The target is the phage gp6-like head-tail connector protein from Sphingobacterium.

Target sequence: MLNIEILEVIGSEPVTLQEAKKYCKVDEDYTEEDSLITELISSARSSIEQWANISLVEKRIKVYSDTTKTLWLPCSPVIEIEGVEDNEGNAIPFDQTIKFKVRIEQPGGYFITYKSGFKPLPTDLKIAVLKQVATDFDNRENFIVNGNNQQQSGTNLANSTKNFVRPYSRNLWL

Starting antibody Fv, numbered sequentially along each chain: VH: QVQLVQSGAEVKKPGASVKVSCKAFGYTFTAYDIHWVRQAPGQGLEWVGWIRPNYGLTRYAQKFQGRVTMTRDTSISTAYMELSRLRSDDTAVYYCARQRMSGGIFLDSWGQGTMVTVSS VL: DIQMTQSPSSVSASVGDRVTIACQASQYISNFLNWYQQRPGKAPQLLIYAASNLQSGVPSRFSGSGSGTDFTLTINSLQPEDFATYYCQQAYKAVWTFGGGTKLEIK

Backbone model:
Amino acid sequence: MLNIEILEVIGSEPVTLQEAKKYCKVDEDYTEEDSLITELISSARSSIEQWANISLVEKRIKVYSDTTKTLWLPCSPVIEIEGVEDNEGNAIPFDQTIKFKVRIEQPGGYFITYKSGFKPLPTDLKIAVLKQVATDFDNRENFIVNGNNQQQSGTNLANSTKNFVRPYSRNLWL
Amino acid sequence: QVQLVQSGAEVKKPGASVKVSCKAFGYTFTAYDIHWVRQAPGQGLEWVGWIRPNYGLTRYAQKFQGRVTMTRDTSISTAYMELSRLRSDDTAVYYCARQRMSGGIFLDSWGQGTMVTVSS
Amino acid sequence: DIQMTQSPSSVSASVGDRVTIACQASQYISNFLNWYQQRPGKAPQLLIYAASNLQSGVPSRFSGSGSGTDFTLTINSLQPEDFATYYCQQAYKAVWTFGGGTKLEIK
């Protein structure tokens, strides 16, 4: 099992407040809904990230592995592997055969530090966030009432949102 | 804007201790290692050690083992280096510098330096 | 500890010259070799990392090469602002070491 630590959130939300307001059909200068729409952006982004195992906000991540084999890095896509080190802080040479796969010959006990996110964010994923925000905005009575409901996990994403996100989804393998 | 700001110059007698501070601005302090490097007047750079702020893990050059202690206070984003049993050959400018990332391999931002003078 | 040997210890050159500085590690360090520039009275600044990668904002006249134990820094068209001391540094082992430095003087 991978131990994952988010060291730093580097980027900002994948869409701007004004872009989301436009999609919600809220006038640019009408600010009474700004706080709600801001929360909906974060909720939609987080829901998509969890569903697809991707990073829509650029992050610096540290993963500890005790395995000796090829490691598939979580929270894809990988922008840059910044370093690999052993438990003593020695640098470990590594071979990156594809963007989300690292091969390390050393048996167990190493840390991988990398940046994850899209550069640039694909239009489909940006649209997916906007569509989910608009859906949640139109159903804000249900959103507020069901805010703490565990049944909302996975069901918070509309099918049309899932269709936009599915091509980018990455699942971790044992 | 990333910046490392160090405490002011110190004058010490042989046998004393000195504690130099390094306050970080403009980035997530616990995401980066802090290194200490010194430079005696007219001499080259000499690595002293590093600290990982989120766990307090340290590594020191052999020359300084037993005389140096590196600490941090994450609540104020500040790293410290304390050097004990000072000798005249410890007279140097002491720099703090940030390692770009845990597991990274270079120092991308440096403090302004702190002159420590050890004289009898 | 890994010993880092720089040569020459100093060099005097004219504006527009090409200058080459060598750095040798006492053991294999892959490409975990950095170069720093220190202007008089200033803190060092990162110039090149991982043997050959220019830090952001570093002019393209600087280049680095090498792997294993032998490394080179090259300045292809020396400018007045390049008057400084240059240090190599290995980051292969957790205990880091610097080269002795090369002072570049402009005639």
């Amino acid at each position: 099992m991978l131990n994952i630590e988010i060291l730093e959130v580097i980027g900002s939300e994948p869409v701007t407040l004004q872009e989301a307001k436009k999609y919600c059909k809220v006038d640019e200068d009408y600010t009474e809904e700004d706080s709600l729409i801001t929360e909906l952006i974060s909720s939609a982004r987080s829901s998509i990230e969890q569903w697809a195992n991707i990073s829509l906000v650029e992050k610096r991540i540290k993963v500890y592995s005790d395995t000796t084999k090829t490691l598939w890095l979580p929270c894809s896509p990988v922008i840059e592997i910044e370093g690999v080190e052993d438990n003593e802080g020695n640098a470990i040479p590594f071979d990156q055969t594809i963007k989300f796969k690292v091969r390390i010959e050393q048996p167990g006990g190493y840390f991988i530090t990398y940046k994850s996110g899209f550069k640039p964010l694909p239009t489909d994923l940006k649209i997916a966030v906007l569509k989910q925000v608009a859906t949640d905005f139109d159903n804000r009575e249900n959103f507020i009432v069901n805010g703490n409901n565990q049944q909302q996990s996975g069901t918070n994403l509309a099918n049309s949102t899932k269709n936009f996100v599915r091509p980018y989804s990455r699942n971790l393998w044992l | 804007q990333v910046q490392l700001v160090q405490s002011g110059a110190e004058v010490k007698k042989p046998g004393a201790s000195v504690k130099v501070s390094c306050k970080a601005f403009g980035y997530t302090f616990t995401a980066y290692d802090i290194h200490w490097v010194r430079q005696a007047p007219g001499q080259g750079l000499e690595w002293v050690g590093w600290i990982r702020p989120n766990y307090g893990l340290t590594r020191y050059a052999q020359k300084f083992q037993g005389r140096v202690t590196m600490t941090r206070d994450t609540s104020i984003s500040t790293a410290y280096m304390e050097l004990s049993r000072l000798r005249s050959d410890d007279t140097a400018v002491y720099y703090c510098a940030r390692q770009r990332m845990s597991g990274g391999i270079f120092l991308d931002s440096w403090g302004q330096g702190t002159m420590v003078t050890v004289s009898s | 500890d890994i010993q880092m040997t720089q040569s020459p210890s100093s060099v005097s050159a004219s504006v527009g010259d090409r200058v080459t500085i060598a750095c040798q590690a006492s053991q294999y360090i892959s490409n975990f070799l950095n170069w720093y520039q220190q202007r008089p009275g200033k803190a060092p600044q990162l110039l090149i990392y991982a043997a050959s990668n220019l830090q952001s904002g570093v002019p393209s006249r600087f280049s680095g090469s090498g792997s294993g134990t032998d490394f080179t820094l090259t300045i292809n068209s020396l400018q007045p602002e390049d008057f400084a001391t240059y240090y190599c540094q290995q980051a292969y082992k957790a205990v880091w070491t610097f080269g002795g430095g090369t002072k570049l003087e402009i005639k």

All structures and binding outcomes here came from prediction, not from measurement.

The first mutant combined VH T28→D and VH Y32→V in CDR-H1, a pairing predicted to be detrimental to binding. VH T28 had rested against target E8, while VH Y32 had hydrogen-bonded to target E8 and R60. The mutant could not be placed reliably, but an aspartate might repel that glutamate, and valine cannot supply a tyrosine's hydrogen bonds.

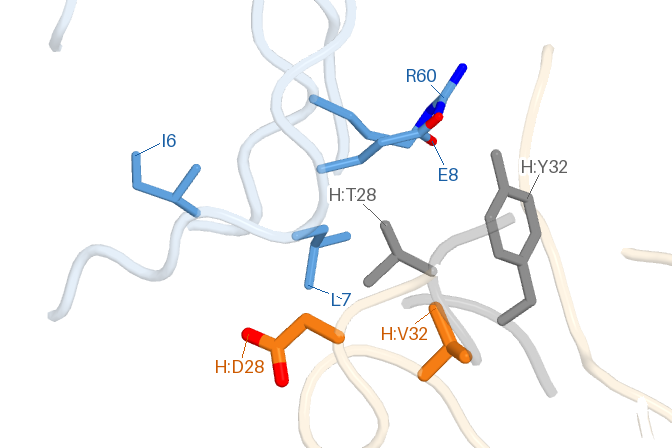
VH T28→D and VH Y32→V near target E8 and R60, with old side chains gray, new ones orange and target residues blue. Dashes in these pictures mark polar contacts in a single prediction; the description keeps to bonds found in a majority of the models.

After VH I105→N in CDR-H3 and VL S30→D in CDR-L1, the binder was expected to hold the target more loosely than the running best, still the starting design. VH I105 had lacked a stable partner, and VL S30 had only grazed target P93. With no dependable model of the new complex, these sparse contacts left the loss unexplained.

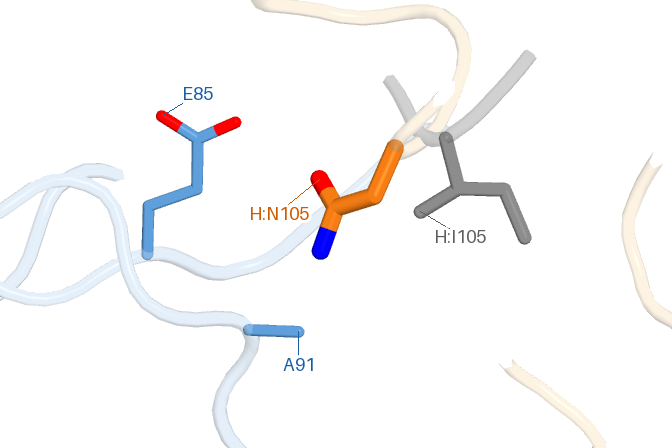
VH I105→N near target E85 and A91.

The mutant with VH Y32→W and VH Y55→L underperformed the running best in predicted binding. The swaps removed the tyrosines that had hydrogen-bonded to target E8 and R60 and, from CDR-H2, to target E5. No clear binding arrangement emerged, and either missing hydroxyl could have mattered on such a charged surface.

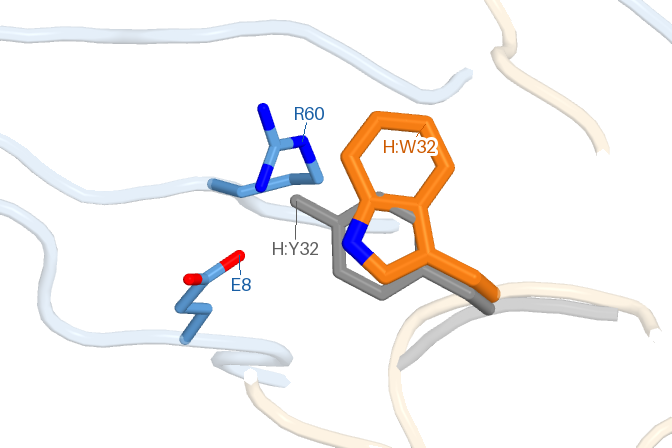
VH Y32→W beside target E8 and R60.

For binding to the target, VH A31→M with VH Y32→N was computed to be harmful. The small VH A31 had sat against target L7, and the VH Y32 ring against target R60. The new contacts were uncertain, though methionine may have been too long and asparagine too short to preserve that fit.

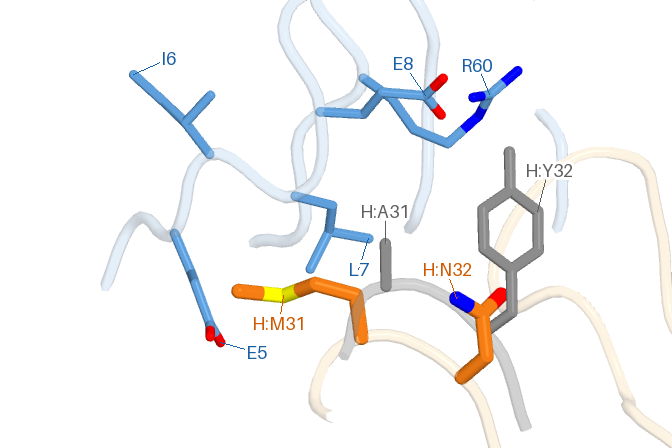
VH A31→M and VH Y32→N near target L7, E8 and R60.

With VH Y32→F and VH M101→I, the modelled grip was looser than that of the running best. Phenylalanine kept the ring but dropped the hydroxyl, and branched isoleucine replaced a flexible CDR-H3 methionine that had lain against target E82 and T113. Even these conservative swaps gave no trustworthy pose, and neither could be blamed alone.

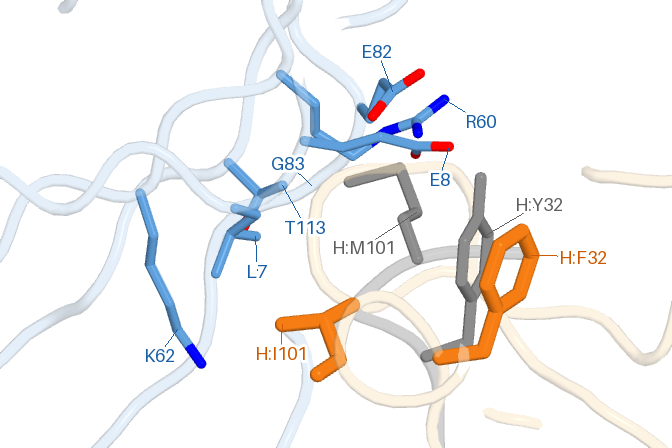
VH Y32→F and VH M101→I, overlaid on the earlier pose, near target E8, R60, E82 and T113.

The mutant carrying VH A31→K and VH G103→K fell short of the running best in computed binding. VH A31 had contacted target L7, and VH G103 had brushed target E82. Lysines might seem suited to an acid-rich site, but the complex was not confidently resolved, perhaps because these positions offered too little room.

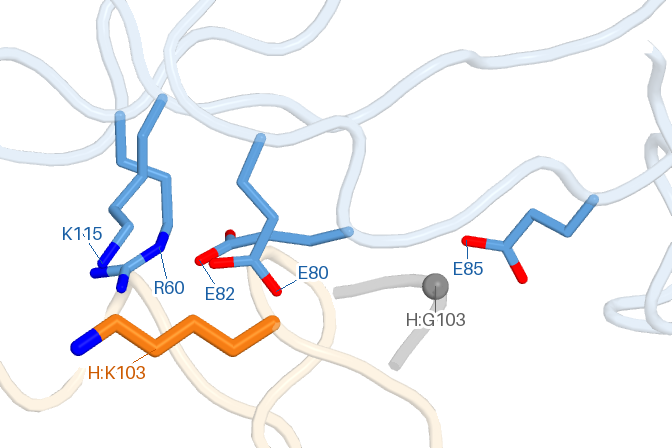
VH G103→K, overlaid on the earlier pose, near target E80, E82 and K115.

Pairing VL S30→D with VL Y92→W was predicted to hurt binding. In CDR-L3, VL Y92 had bonded backbone to backbone with target A91 and leaned on target P93, which VL S30 also skimmed. Without a reliable placement, the cost of the added charge could not be separated from that of the larger ring.

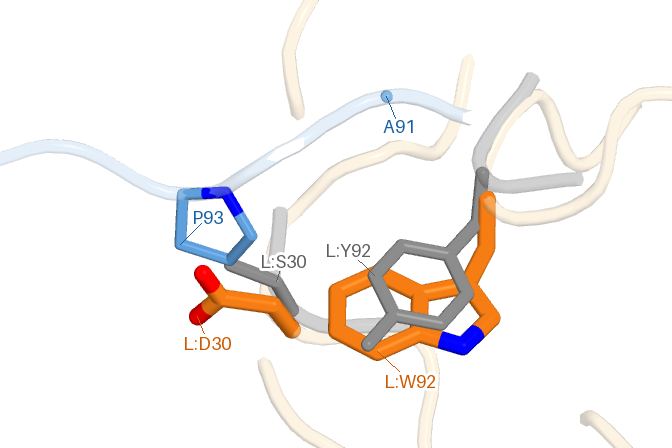
VL S30→D and VL Y92→W, overlaid on the earlier pose, beside target A91 and P93.

After VH R100→W and VL Y92→G, the binder was expected to hold on about as tightly as the running best, which stayed unchanged. The tryptophan removed a positive charge near target R60 but only grazed target K115. The glycine lost the packing against target P93 yet kept the bond to target A91, which needs no side chain. Relief of repulsion may have offset the lost packing.

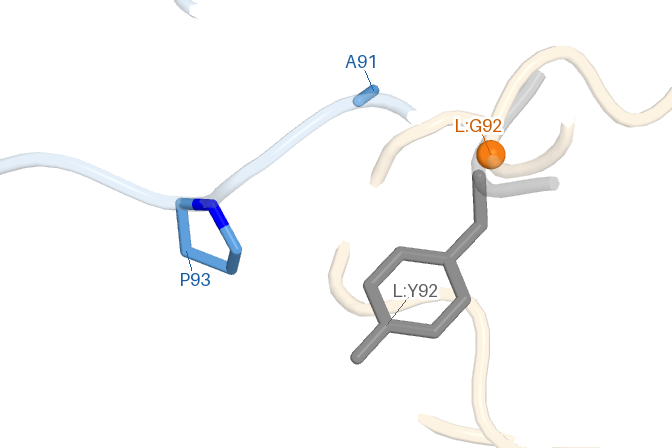
VL Y92→G beside target A91 and P93.

The mutant with VH S102→K and VH G103→Q outperformed the running best in predicted binding and took its place. These CDR-H3 positions had scarcely engaged the target. Now VH K102 lay against target E80, while VH Q103 met target Q96 and bonded backbone to backbone with target E82. Elsewhere, the hydrogen bond to target R60 passed from VH Y32 to the VH A31 backbone. Closer seating of CDR-H3 probably helped, although neither swap was tested alone.

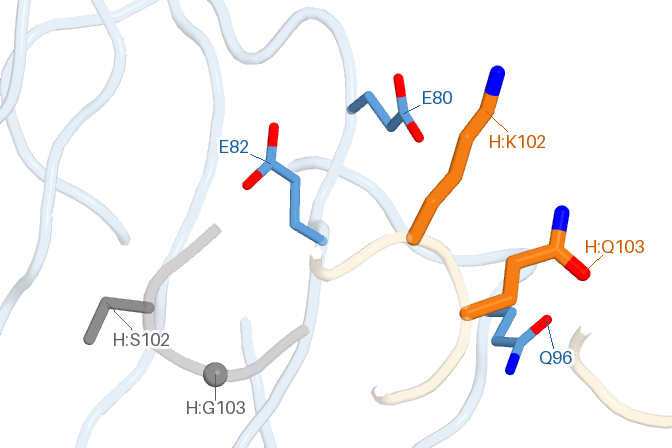
VH S102→K and VH G103→Q near target E80, E82 and Q96, with the old binder overlaid on the new pose.

On that background, VH Q103→G with VH I105→F was computed to be highly beneficial to binding, and this mutant became the running best. Where isoleucine had only brushed target G89, VH F105 packed against target G83 and A91, small residues that plausibly let a flat ring lie close. The restored glycine kept the backbone bond to target E82 and made another to target Q96, so the glutamine side chain seemed dispensable. VH K102 also went from packing against target E80 to forming a salt bridge with it.

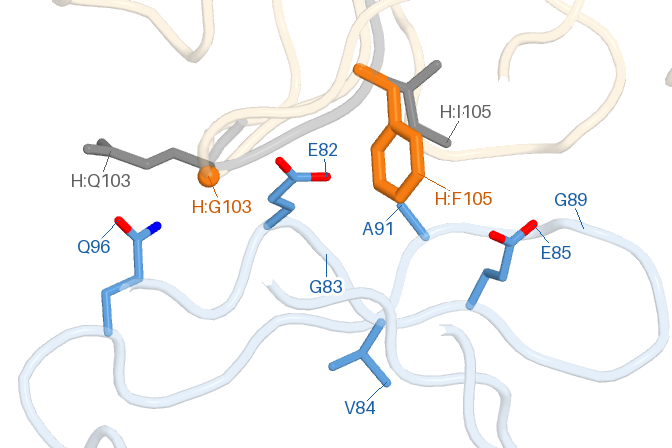
VH Q103→G and VH I105→F near target E82, G83, A91 and Q96.

After VH F105→I and VL F32→I, the binder was predicted to hold the target far more loosely than the running best. VH F105 had covered target G83 and A91, and VL F32 had covered target A91, I92 and P93. Each isoleucine merely grazed target A91, and the VH K102 salt bridge disappeared. This nonpolar patch apparently needed the breadth of aromatic rings as well as hydrophobicity.

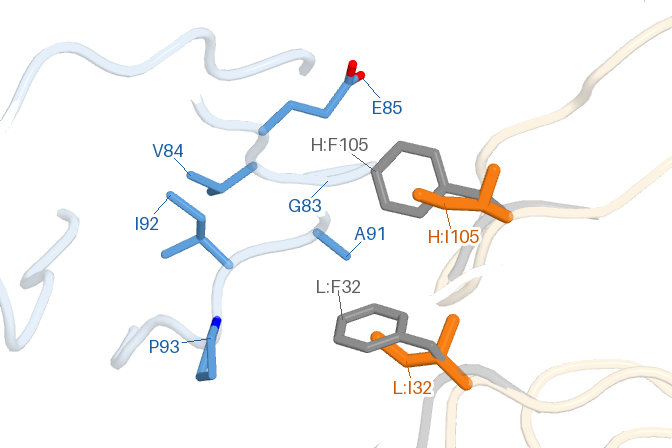
VH F105→I and VL F32→I near target G83, A91, I92 and P93.

The mutant with VH K102→S and VL Y92→T trailed the running best by a wide margin in modelled binding. Serine could not reproduce the salt bridge to target E80, whereas threonine could in principle keep the backbone bond to target A91. That made the lost lysine the likelier cause, but there was no convincing pose to confirm it.

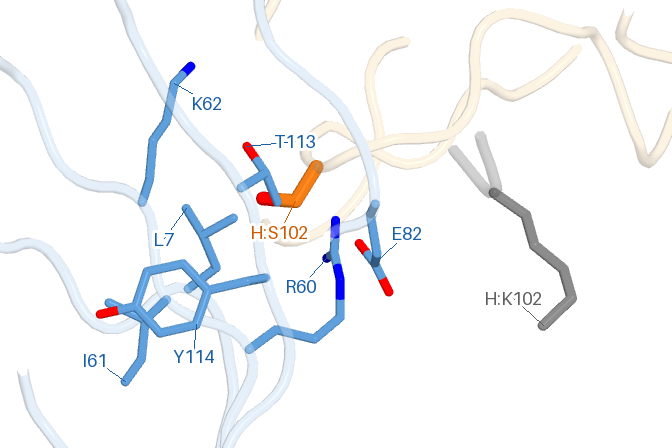
VH K102→S, overlaid on the earlier pose, with target R60, E82 and T113.

For binding, VH A31→T with VL K93→T was predicted to be severely detrimental. VH A31 had nestled against target L7 and E8 with its backbone bonded to target R60, while VL K93 had hardly reached target N90. The mutant's placement was unclear. Crowding at VH 31 would fit the methionine and lysine results, though each of these swaps had a companion.

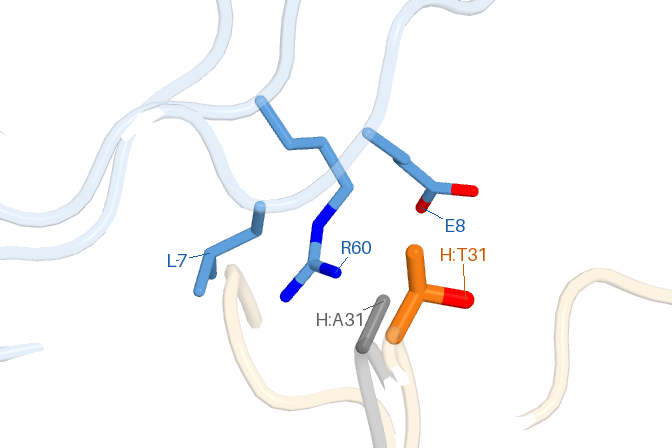
VH A31→T, overlaid on the earlier pose, near target L7, E8 and R60.

With VH Y32→N and VL Y92→F, the computed hold was much weaker than that of the running best. VL F92 kept the backbone bond to target A91 and added packing against target P93. VH N32, however, lost the tyrosine's contacts with target E8 and R60, making it the stronger suspect. The VH T28 hydrogen bond to target E8 and the VH K102 salt bridge went too.

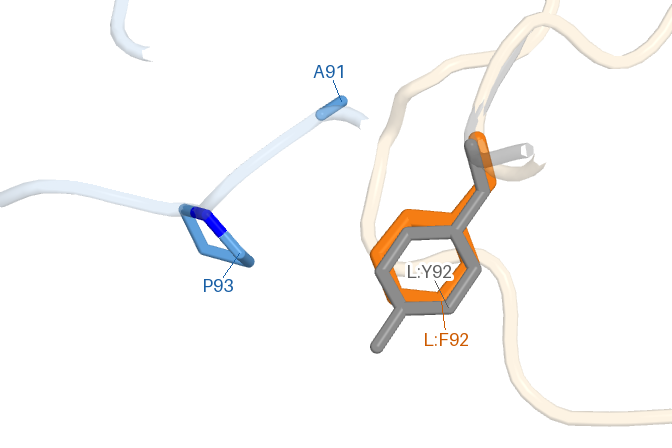
VL Y92→F beside target A91 and P93.

The mutant bearing VL S30→P and VL F32→V underperformed the running best in expected binding. Proline skimmed target P93 just as serine had, but valine traded the ring's packing across target A91, I92 and P93 for a faint touch on A91. VL A94 also stopped packing against target G89. As with isoleucine, a smaller side chain at VL 32 seemed unable to span the patch.

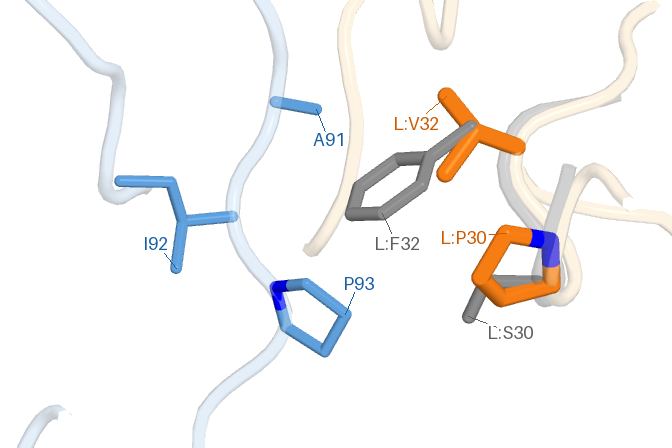
VL S30→P and VL F32→V near target A91, I92 and P93.

Combining VH Y32→I with VH G104→N was modelled as very damaging to binding. Asparagine, like glycine before it, only brushed target E82, while isoleucine gave up the tyrosine's contacts with target E8 and R60. The VH A31 backbone bond, the VH K102 salt bridge and VL F32 packing against target I92 also vanished, suggesting a disturbance that spread across the interface.

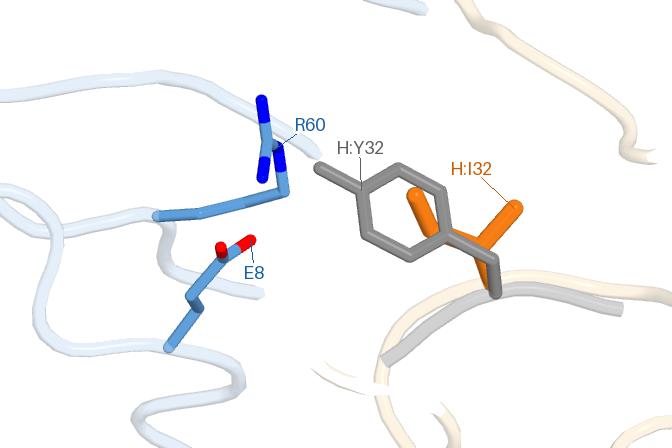
VH Y32→I beside target E8 and R60.

The overall best design came from the tenth mutant and was predicted to bind far better than the start, with moderate confidence in its modelled interface. Because VH 103 had returned to glycine, it carried only VH S102→K and VH I105→F.

Final sequence: VH: QVQLVQSGAEVKKPGASVKVSCKAFGYTFTAYDIHWVRQAPGQGLEWVGWIRPNYGLTRYAQKFQGRVTMTRDTSISTAYMELSRLRSDDTAVYYCARQRMKGGFFLDSWGQGTMVTVSS VL: DIQMTQSPSSVSASVGDRVTIACQASQYISNFLNWYQQRPGKAPQLLIYAASNLQSGVPSRFSGSGSGTDFTLTINSLQPEDFATYYCQQAYKAVWTFGGGTKLEIK

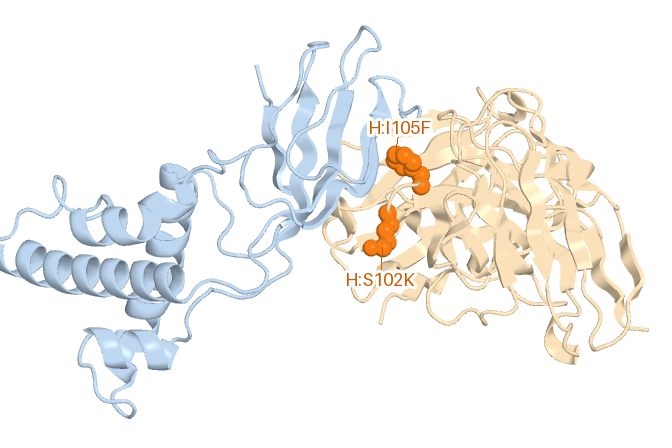
The whole final complex, with the target pale blue, the binder pale orange, and VH K102 and VH F105 as orange spheres.

Against this target, the predictions favored a positive side chain at VH 102 to pair with target E80, and aromatic rings at VH 105 and VL 32 to cover target G83 and A91 through P93. They also favored a small alanine at VH 31 and a tyrosine at VH 32, facing target L7, E8 and R60. Glycine sufficed at VH 103, which worked through its backbone, as did VL 92. Supporting contacts came from VH T28 on target E8, VH M101 on target E82 and T113, and the unvaried VH R52 and VH N54 on target E85 and E5.

Since swaps always came in pairs, these preferences remained inferences. Within that limit, the predictions argued against enlarging VH A31, replacing VH Y32 even with another aromatic, removing the charge at VH 102, or exchanging the rings at VH 105 and VL 32 for branched aliphatic side chains.